Researcher: A tryptophan marks one end of the site on our target, a bacterial HicB-like antitoxin domain protein.

The target sequence is MKRPERYAYPAVFTTDGSGWEVVFPDLENCFTAAESLEEAILEAEGVLEDCLYFREVQKDLIPPPTPLGRLAAPEGGLVQLVVADMPPVRRAWSRKAVKKTLTIPAWMEEELKKRDDVNVSAILQEALQQKLNLRAPVL

The starting minibinder is SEKEARKAAYEVYKELKEELKKSGKKVTAKEIYELIRKKEKNLPFAHVEIAVFRLARQVGGLGESPEEIFELLEKLKNQ

Predicted starting complex, target first:
Amino acid sequence: MKRPERYAYPAVFTTDGSGWEVVFPDLENCFTAAESLEEAILEAEGVLEDCLYFREVQKDLIPPPTPLGRLAAPEGGLVQLVVADMPPVRRAWSRKAVKKTLTIPAWMEEELKKRDDVNVSAILQEALQQKLNLRAPVL
Amino acid sequence: SEKEARKAAYEVYKELKEELKKSGKKVTAKEIYELIRKKEKNLPFAHVEIAVFRLARQVGGLGESPEEIFELLEKLKNQ
Repeated sequence: MKRPERYAYPAVFTTDGSGWEVVFPDLENCFTAAESLEEAILEAEGVLEDCLYFREVQKDLIPPPTPLGRLAAPEGGLVQLVVADMPPVRRAWSRKAVKKTLTIPAWMEEELKKRDDVNVSAILQEALQQKLNLRAPVL
Repeated sequence: SEKEARKAAYEVYKELKEELKKSGKKVTAKEIYELIRKKEKNLPFAHVEIAVFRLARQVGGLGESPEEIFELLEKLKNQ
């Protein structure tokens, strides 16, 4: 079935005075922390992406999000929706190559044989990325 | 407590992420697991599992698929 391009899940941000913790109540073992709230917000996006992708690969259940209004903000903390945009995450992990059988003019093959510094596969990938209007995977 | 374990897992993840970025050394998921256990041997496996997965994507070796990492993690879980 078609996987969603984006997910949104509520995160609970709490502090004990020494830093911030982020937990996603709907996603077991999906958590992070940071020294500041601003850093915690940024970390929340990254960990959500990773936790969702991990579940997609394992074909685990991805439970529906709890509506934001049903969560109470902890004292001194907050509850916030976090959005995960999945296609870049999925591309960053995609290392599977497929064979494509194609032909080139014989004179072009002869020119390629004269040198050993041309990676035809890499050139094709760059050209396809540009034609398909895709960006290189984010690390 | 569970809260303390989560914080410890994040601290190990953060430290290792910075160390590997600074060194530029390519590492496998198995090596990442070993490095995490060297820093904190008693973390719950579920926390180590997600840390290995995240680090392998961010700073690890370039040749490992998510499926290969999952197979490794399943083997480690059963040790």

How do they meet?

Modeller: Every structure here is computed, and every outcome is a prediction drawn from those structures rather than a measurement. The tryptophan, target Trp93, forms an aromatic patch with Tyr53 and Phe54, covered by binder helices 3 and 4. Binder helix 1 lies against the target's strands.

Researcher: The first candidate is I50N with P66V. Binder Ile50 touches target Cys51 and Phe54, and binder Pro66 touches target Tyr53, Val57 and Trp93. Could these mutations boost binding?

Modeller: No, predicted binding falls. Binder Val66 keeps the proline's partners and adds target Phe54, but Asn50 only grazes target Asn29 and Phe31. A polar amide may suit the isoleucine's nonpolar surroundings poorly.

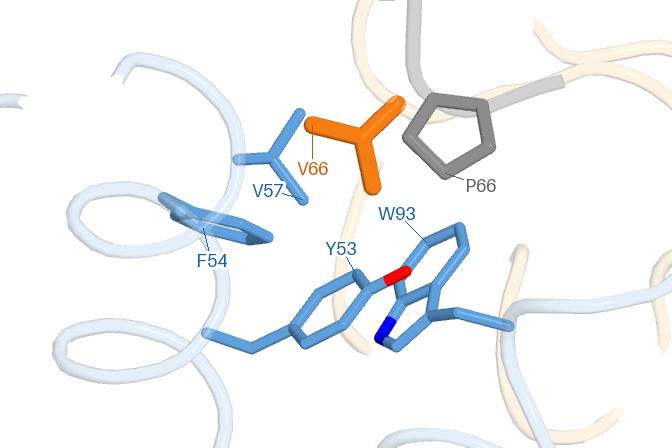
P66V is shown with the old side chain gray, the new one orange, and target Tyr53, Phe54, Val57 and Trp93 blue. The close-ups each come from a single predicted structure, whose polar contacts are dashed; the text follows the consensus of the predictions, so the two can differ.

Researcher: Take I50V, R54K and E64R. Binder Arg54, near Ile50 on helix 3, forms salt bridges with target Glu43 and Asp50, while binder Glu64 brushes target Trp93 and Arg95 from a loop. Where does this candidate stand?

Modeller: Far behind the baseline, with no reliable binding arrangement predicted. Lysine may fail to span the acids as arginine's broad tip does, though no mutation is isolated.

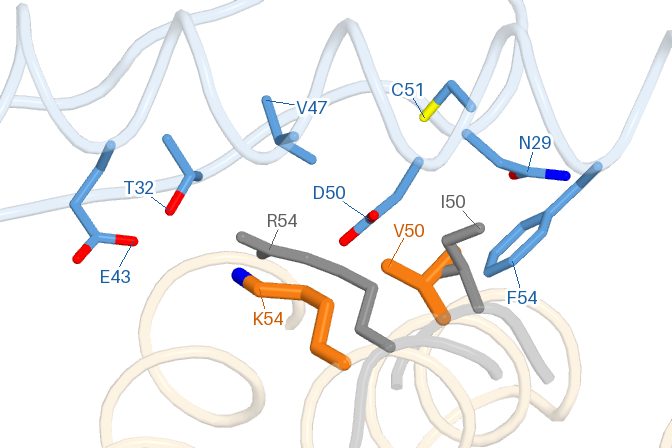
R54K and I50V are shown with target Glu43, Asp50, Cys51 and Phe54.

Researcher: Next are R6K, F53Y and F70R. Binder Arg6 pairs with target Glu21 and rests on Val23 and Phe31, binder Phe53 covers the aromatic patch, and binder Phe70 meets target Gln58. Do they reduce binding?

Modeller: Yes, predicted binding drops. Binder Lys6 keeps the salt bridge but loses target Val23, binder Tyr53 retains only target Phe54, and binder Arg70 hydrogen-bonds to target Gln58. Thinner packing may outweigh that new bond.

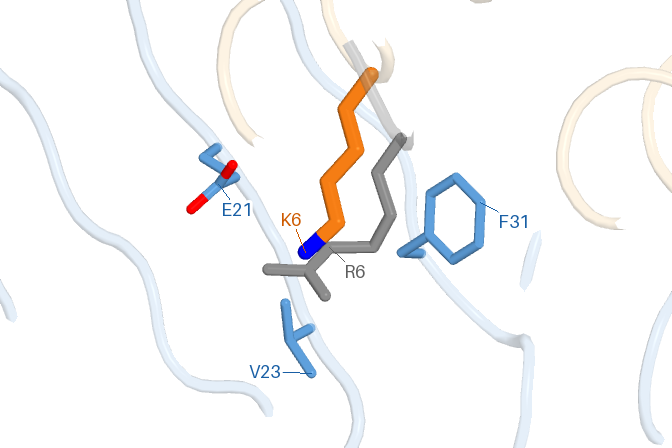
R6K is shown with target Glu21, Val23 and Phe31.

Researcher: I50V and F53R revisit the binder residues on target Phe54, and Q58Y replaces a glutamine that skims target Asp50. Does the set improve, impair or maintain binding?

Modeller: It is expected to roughly maintain it. Binder Val50 shifts to target Asn29 and Phe31, Arg53 keeps target Phe54, and Tyr58 reaches target Leu139. New contacts, including a salt bridge from binder Lys3 to target Asp16, may offset lost packing. The baseline stays.

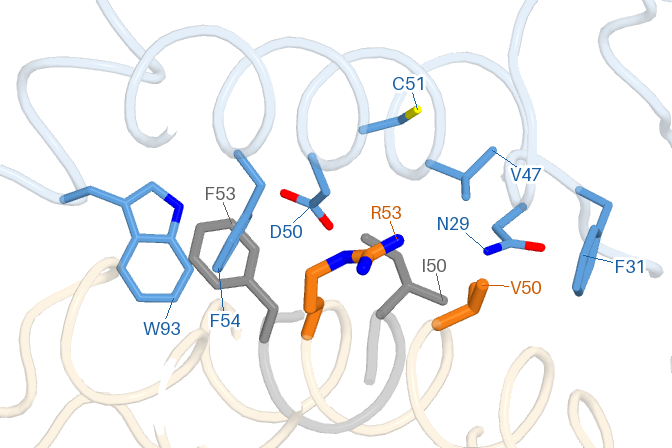
F53R and I50V are shown with target Asn29, Phe31, Phe54 and Trp93.

Researcher: Consider Y10K, H47Y and R57K. Binder Tyr10 lies on target Thr32 and Ala33, hydrogen-bonding to the latter's backbone. Binder His47 touches target Phe31, and binder Arg57 pairs with target Asp50 and leans on Trp93. Is binding kept, gained or lost?

Modeller: Kept, approximately, in the prediction, so the baseline stands. Binder Lys10 trades the backbone bond for a salt bridge to target Glu21, Tyr47 adds target Asn29, and Lys57 retains the arginine's partners. The exchanges may cancel.

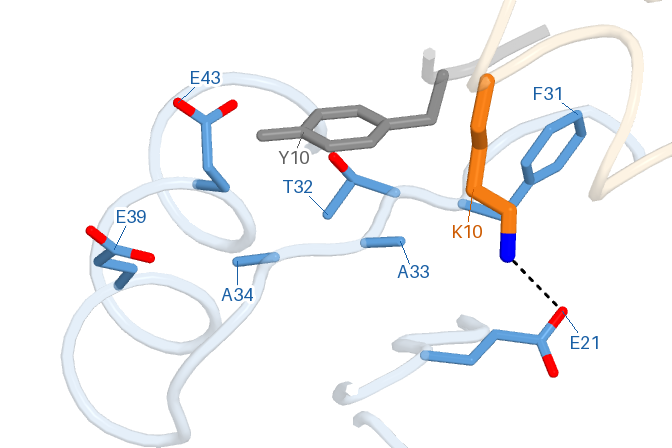
Y10K is shown with target Glu21, Phe31, Thr32 and Ala33.

Researcher: E49Q changes a binder glutamate lying against target Phe54, and F70R changes the ring beside target Gln58. Could they strengthen binding?

Modeller: Yes, predicted binding improves, and both enter the baseline. Binder Gln49 still meets target Phe54, while Arg70 contacts target Val57 as well as Gln58. Removing a charge beside an aromatic ring may help, as may making the binder more positive against an acidic site.

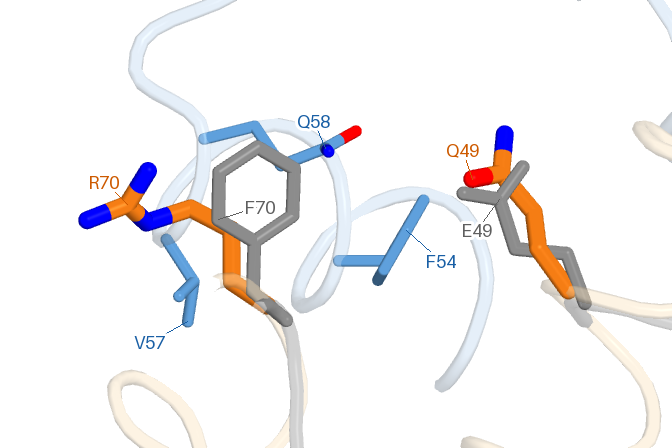
F70R and E49Q are shown with target Phe54, Val57 and Gln58.

Researcher: Y10R replaces the tyrosine on target Thr32 and Ala33, and L62E alters a binder loop residue with no lasting target contact. How does this compare with the new baseline?

Modeller: It is predicted to fall behind. Binder Arg10 reproduces the tyrosine's contacts and Glu62 finds no partner, so the contacts don't explain the loss.

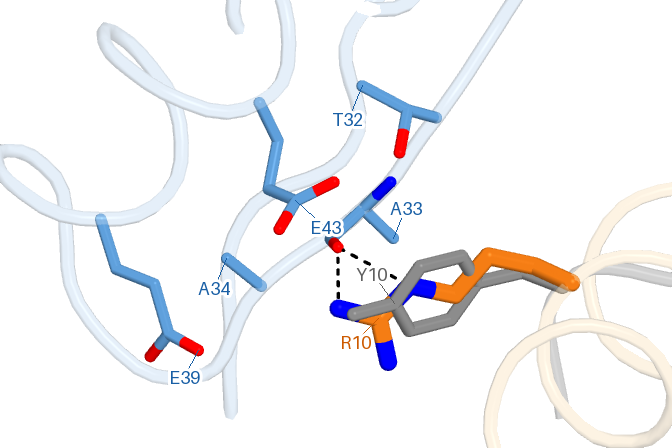
Y10R is shown with target Thr32, Ala33 and Ala34.

Researcher: Now H47N, R57Y, G61Y and R70E. In this baseline, binder His47 touches target Asn29 and Phe31, Arg57 touches target Trp93, and Arg70 touches target Val57 and Gln58. Binder Gly61 has no regular partner. Does binding suffer?

Modeller: Yes, the prediction is much worse, with no dependable placement of the binder. Losing positive charge near an acidic surface or restricting the loop could contribute.

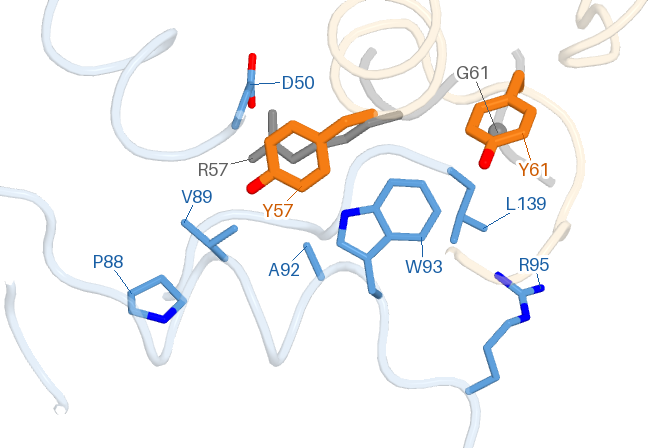
R57Y and G61Y are shown with target Asp50, Val89, Ala92 and Trp93.

Researcher: K3Q removes a binder lysine resting on target Glu21, and Y10R again replaces the tyrosine on the target's strand. What is your estimate?

Modeller: Predicted binding is badly impaired. Binder Gln3 disengages, Arg10 pairs with target Glu21 but lacks the backbone bond, and binder Arg6 leaves target Val23. Helix 1 may sit less snugly.

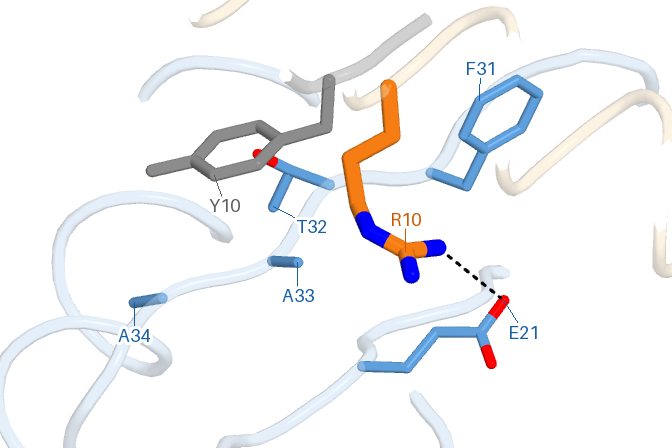
Y10R is shown with target Glu21, Thr32 and Ala33.

Researcher: R57G, E64Q and I69E all border target Trp93, which binder Arg57 and Ile69 press against and Glu64 only brushes. Would this keep, gain or lose binding?

Modeller: It is expected to lose heavily, and no trustworthy complex emerges. Glycine removes a side chain and glutamate puts charge where a hydrophobic group was, plausibly spoiling the tryptophan's cover.

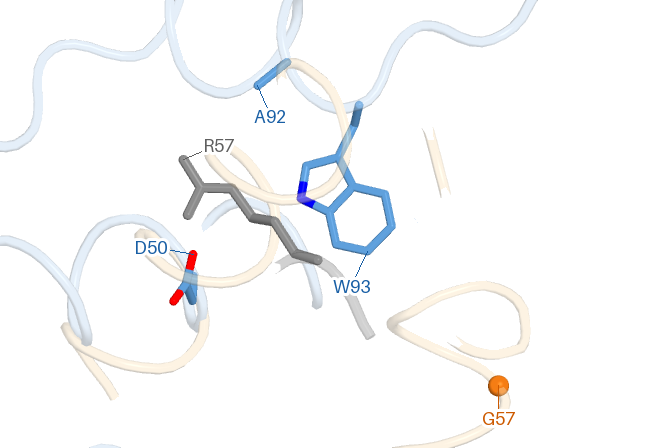
R57G is laid onto the baseline's pose beside target Asp50, Ala92 and Trp93.

Researcher: R6K, Y10R and H47Y change binder residues along target Phe31 to Ala33, and Q49F changes the glutamine on target Phe54. Could they boost binding?

Modeller: No, predicted binding falls sharply. Binder Lys6 and Tyr47 hold only target Phe31, Arg10 only target Ala33, and Phe49 stays on target Phe54. Losing helix 1's salt bridge and backbone hydrogen bond is a plausible cause.

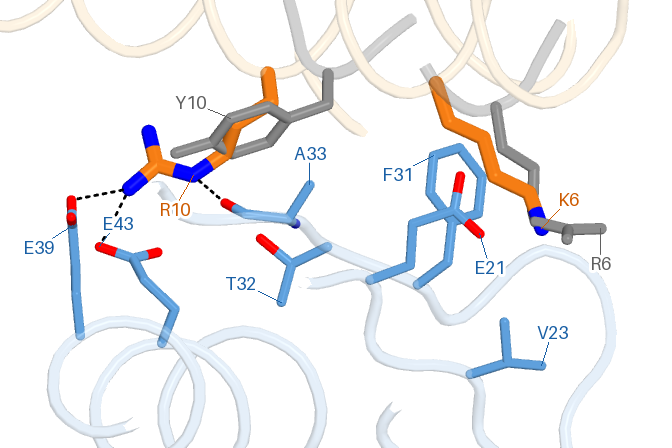
Y10R and R6K are shown with target Glu21, Val23, Phe31 and Ala33.

Researcher: G61S and E64L sit in the binder loop, where the glycine lacks a target partner and the glutamate grazes target Trp93 and Arg95. Where does this candidate land?

Modeller: Far behind, by prediction. Neither new residue engages the target steadily. Binder Arg57 gains a salt bridge to target Glu49, but some packing on target Cys51, Phe54 and Val57 disappears. An altered loop shape might displace the adjoining helices.

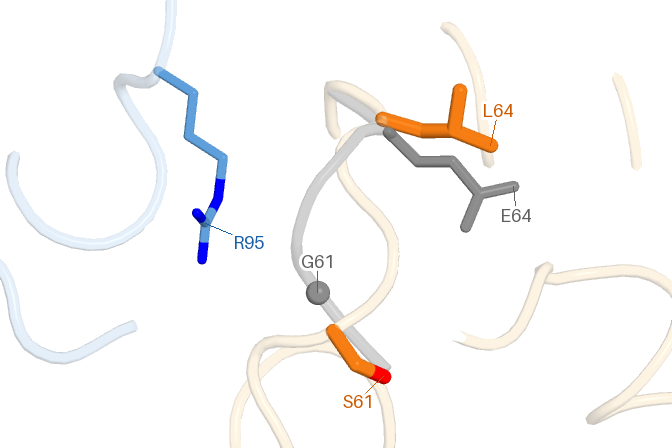
E64L and G61S are shown with target Arg95.

Researcher: Take R6E, L62V and E67N. Binder Arg6 pairs with target Glu21, binder Leu62 has no stable contact, and binder Glu67 skims target Val57. Do they weaken binding?

Modeller: Yes, greatly in the prediction, which offers no convincing bound position. Replacing a salt bridge with facing negative charges is the likeliest reason, though the other mutations may contribute.

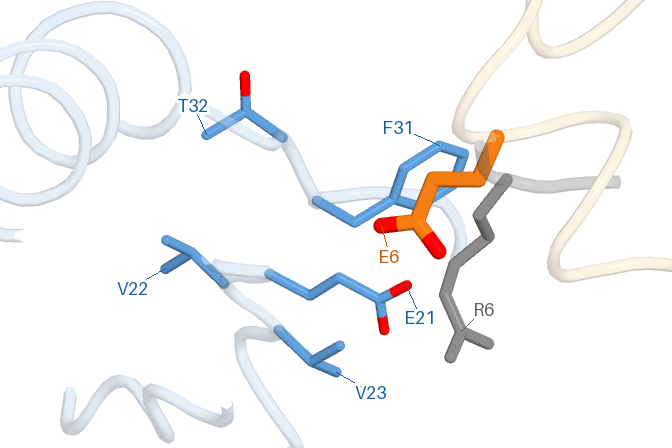
R6E is shown with target Glu21, Val23 and Phe31.

Researcher: Y10R and H47Y alter the binder's contacts around target Ala33 and Phe31, while F53L replaces its ring on the aromatic patch. Is binding improved, impaired or maintained?

Modeller: It is predicted to be severely impaired. Binder Tyr47 keeps the histidine's partners, but Arg10 retains only packing on target Ala33, and Leu53 only on target Phe54. Both ends of the interface probably loosen.

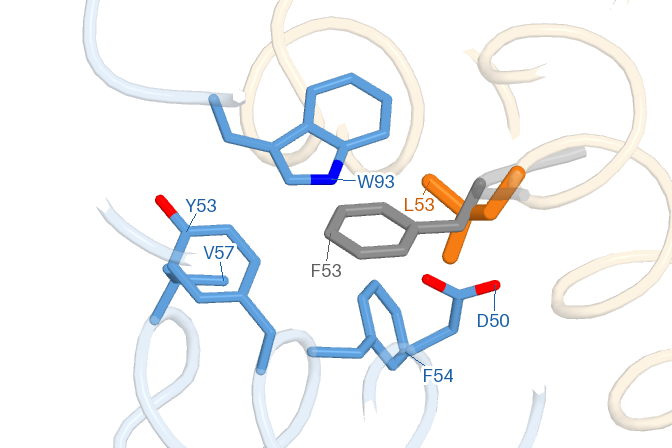
F53L is shown with target Tyr53, Phe54 and Trp93.

Researcher: Suppose F53L removes that same ring alongside L62I, at the unengaged loop position. Should binding hold, rise or fall?

Modeller: Modelled binding falls. Binder Leu53 again misses target Tyr53 and Trp93, and binder Ile62 stays unengaged. Leucine may be too small to span the patch, although the loop mutation could matter too.

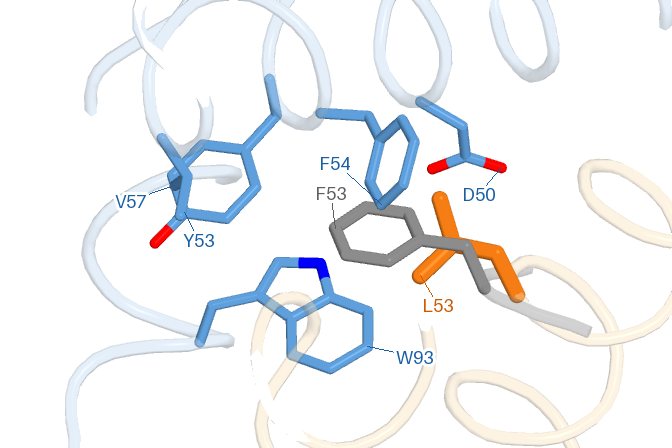
F53L is shown with target Tyr53, Phe54, Val57 and Trp93.

Researcher: Next come K3R, A51I, A56K and G63Q. Binder Lys3 rests on target Glu21, while the helix 3 alanines and the loop glycine have no persistent target contact. Could these boost binding?

Modeller: Yes, predicted binding rises, and all four join the baseline. Binder Lys56 lies against target Trp93, and the backbone of binder Gln63 hydrogen-bonds to target Arg95. Binder Arg3 only grazes target Glu21, and Ile51 has no target partner. Nearby, binder Arg57 gains target Glu49 and Val89, and binder Leu62 meets target Ala92. Fuller enclosure of the tryptophan's region may explain the gain.

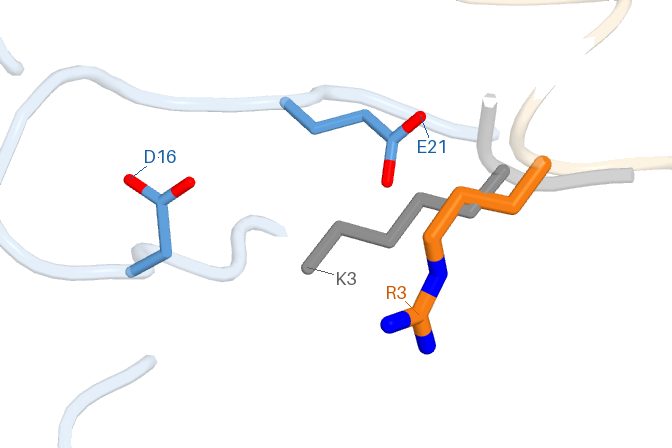
K3R is shown with target Asp16 and Glu21.

Researcher: H47Y replaces the histidine on target Asn29 and Phe31, while V48I and V52I enlarge helix 3 valines that don't engage the target. Where does this stand against the baseline?

Modeller: Ahead in the prediction, so all three are kept. Binder Tyr47 has the same partners and neither isoleucine engages the target, leaving the gain unexplained by contacts. Better packing within the binder is one possibility.

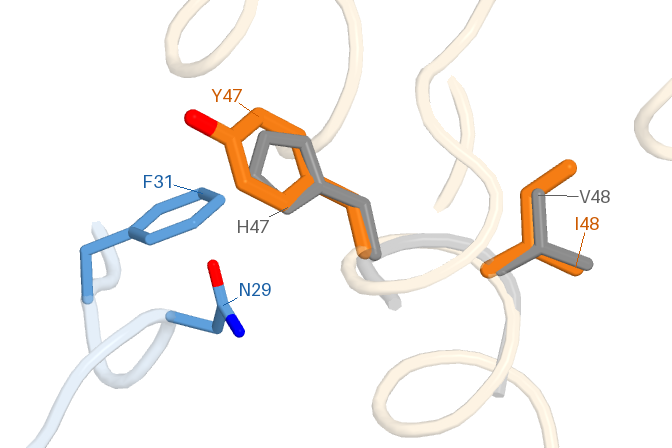
H47Y and V48I are shown with target Asn29 and Phe31.

Researcher: Which design is best overall?

Modeller: The one carrying K3R, H47Y, V48I, E49Q, A51I, V52I, A56K, G63Q and F70R. It is predicted to bind far better than the start, with a confidently modelled interface.

Its sequence is SEREARKAAYEVYKELKEELKKSGKKVTAKEIYELIRKKEKNLPFAYIQIIIFRLKRQVGGLQESPEEIRELLEKLKNQ

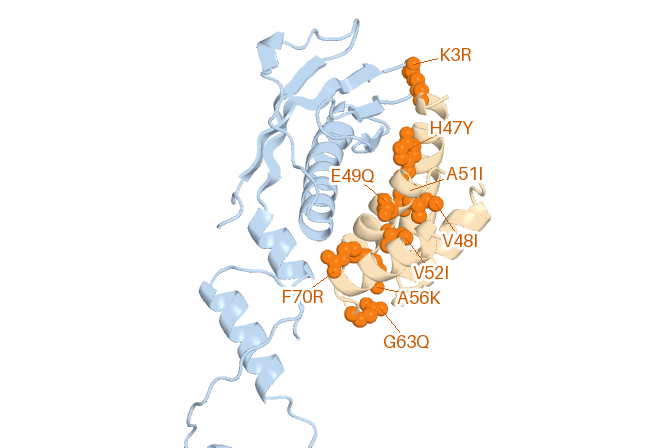
The final complex shows the target pale blue, the binder pale orange, and side chains that differ from the start as orange spheres.

Researcher: What does this target want from a binder?

Modeller: Along the strands, the predictions favor binder Arg6 pairing with target Glu21, joined by binder Arg3 in the final design. They also favor binder Tyr10 bonding to the backbone of target Ala33, and a ring at binder position 47 against target Phe31.

On the helical face, they favor binder Arg54 and Arg57 opposite target Glu43, Glu49 and Asp50. The aromatic patch suits hydrophobic binder Ile50, Phe53, Pro66 and Ile69, edged by neutral Gln49 and the long, positive Lys56 and Arg70.

They argue against replacing binder Arg6, placing arginine at 10 or leucine at 53, uncovering target Trp93, or changing binder loop residues Gly61, Leu62 and Glu64. Every candidate combines mutations, so these preferences remain inferences about individual positions.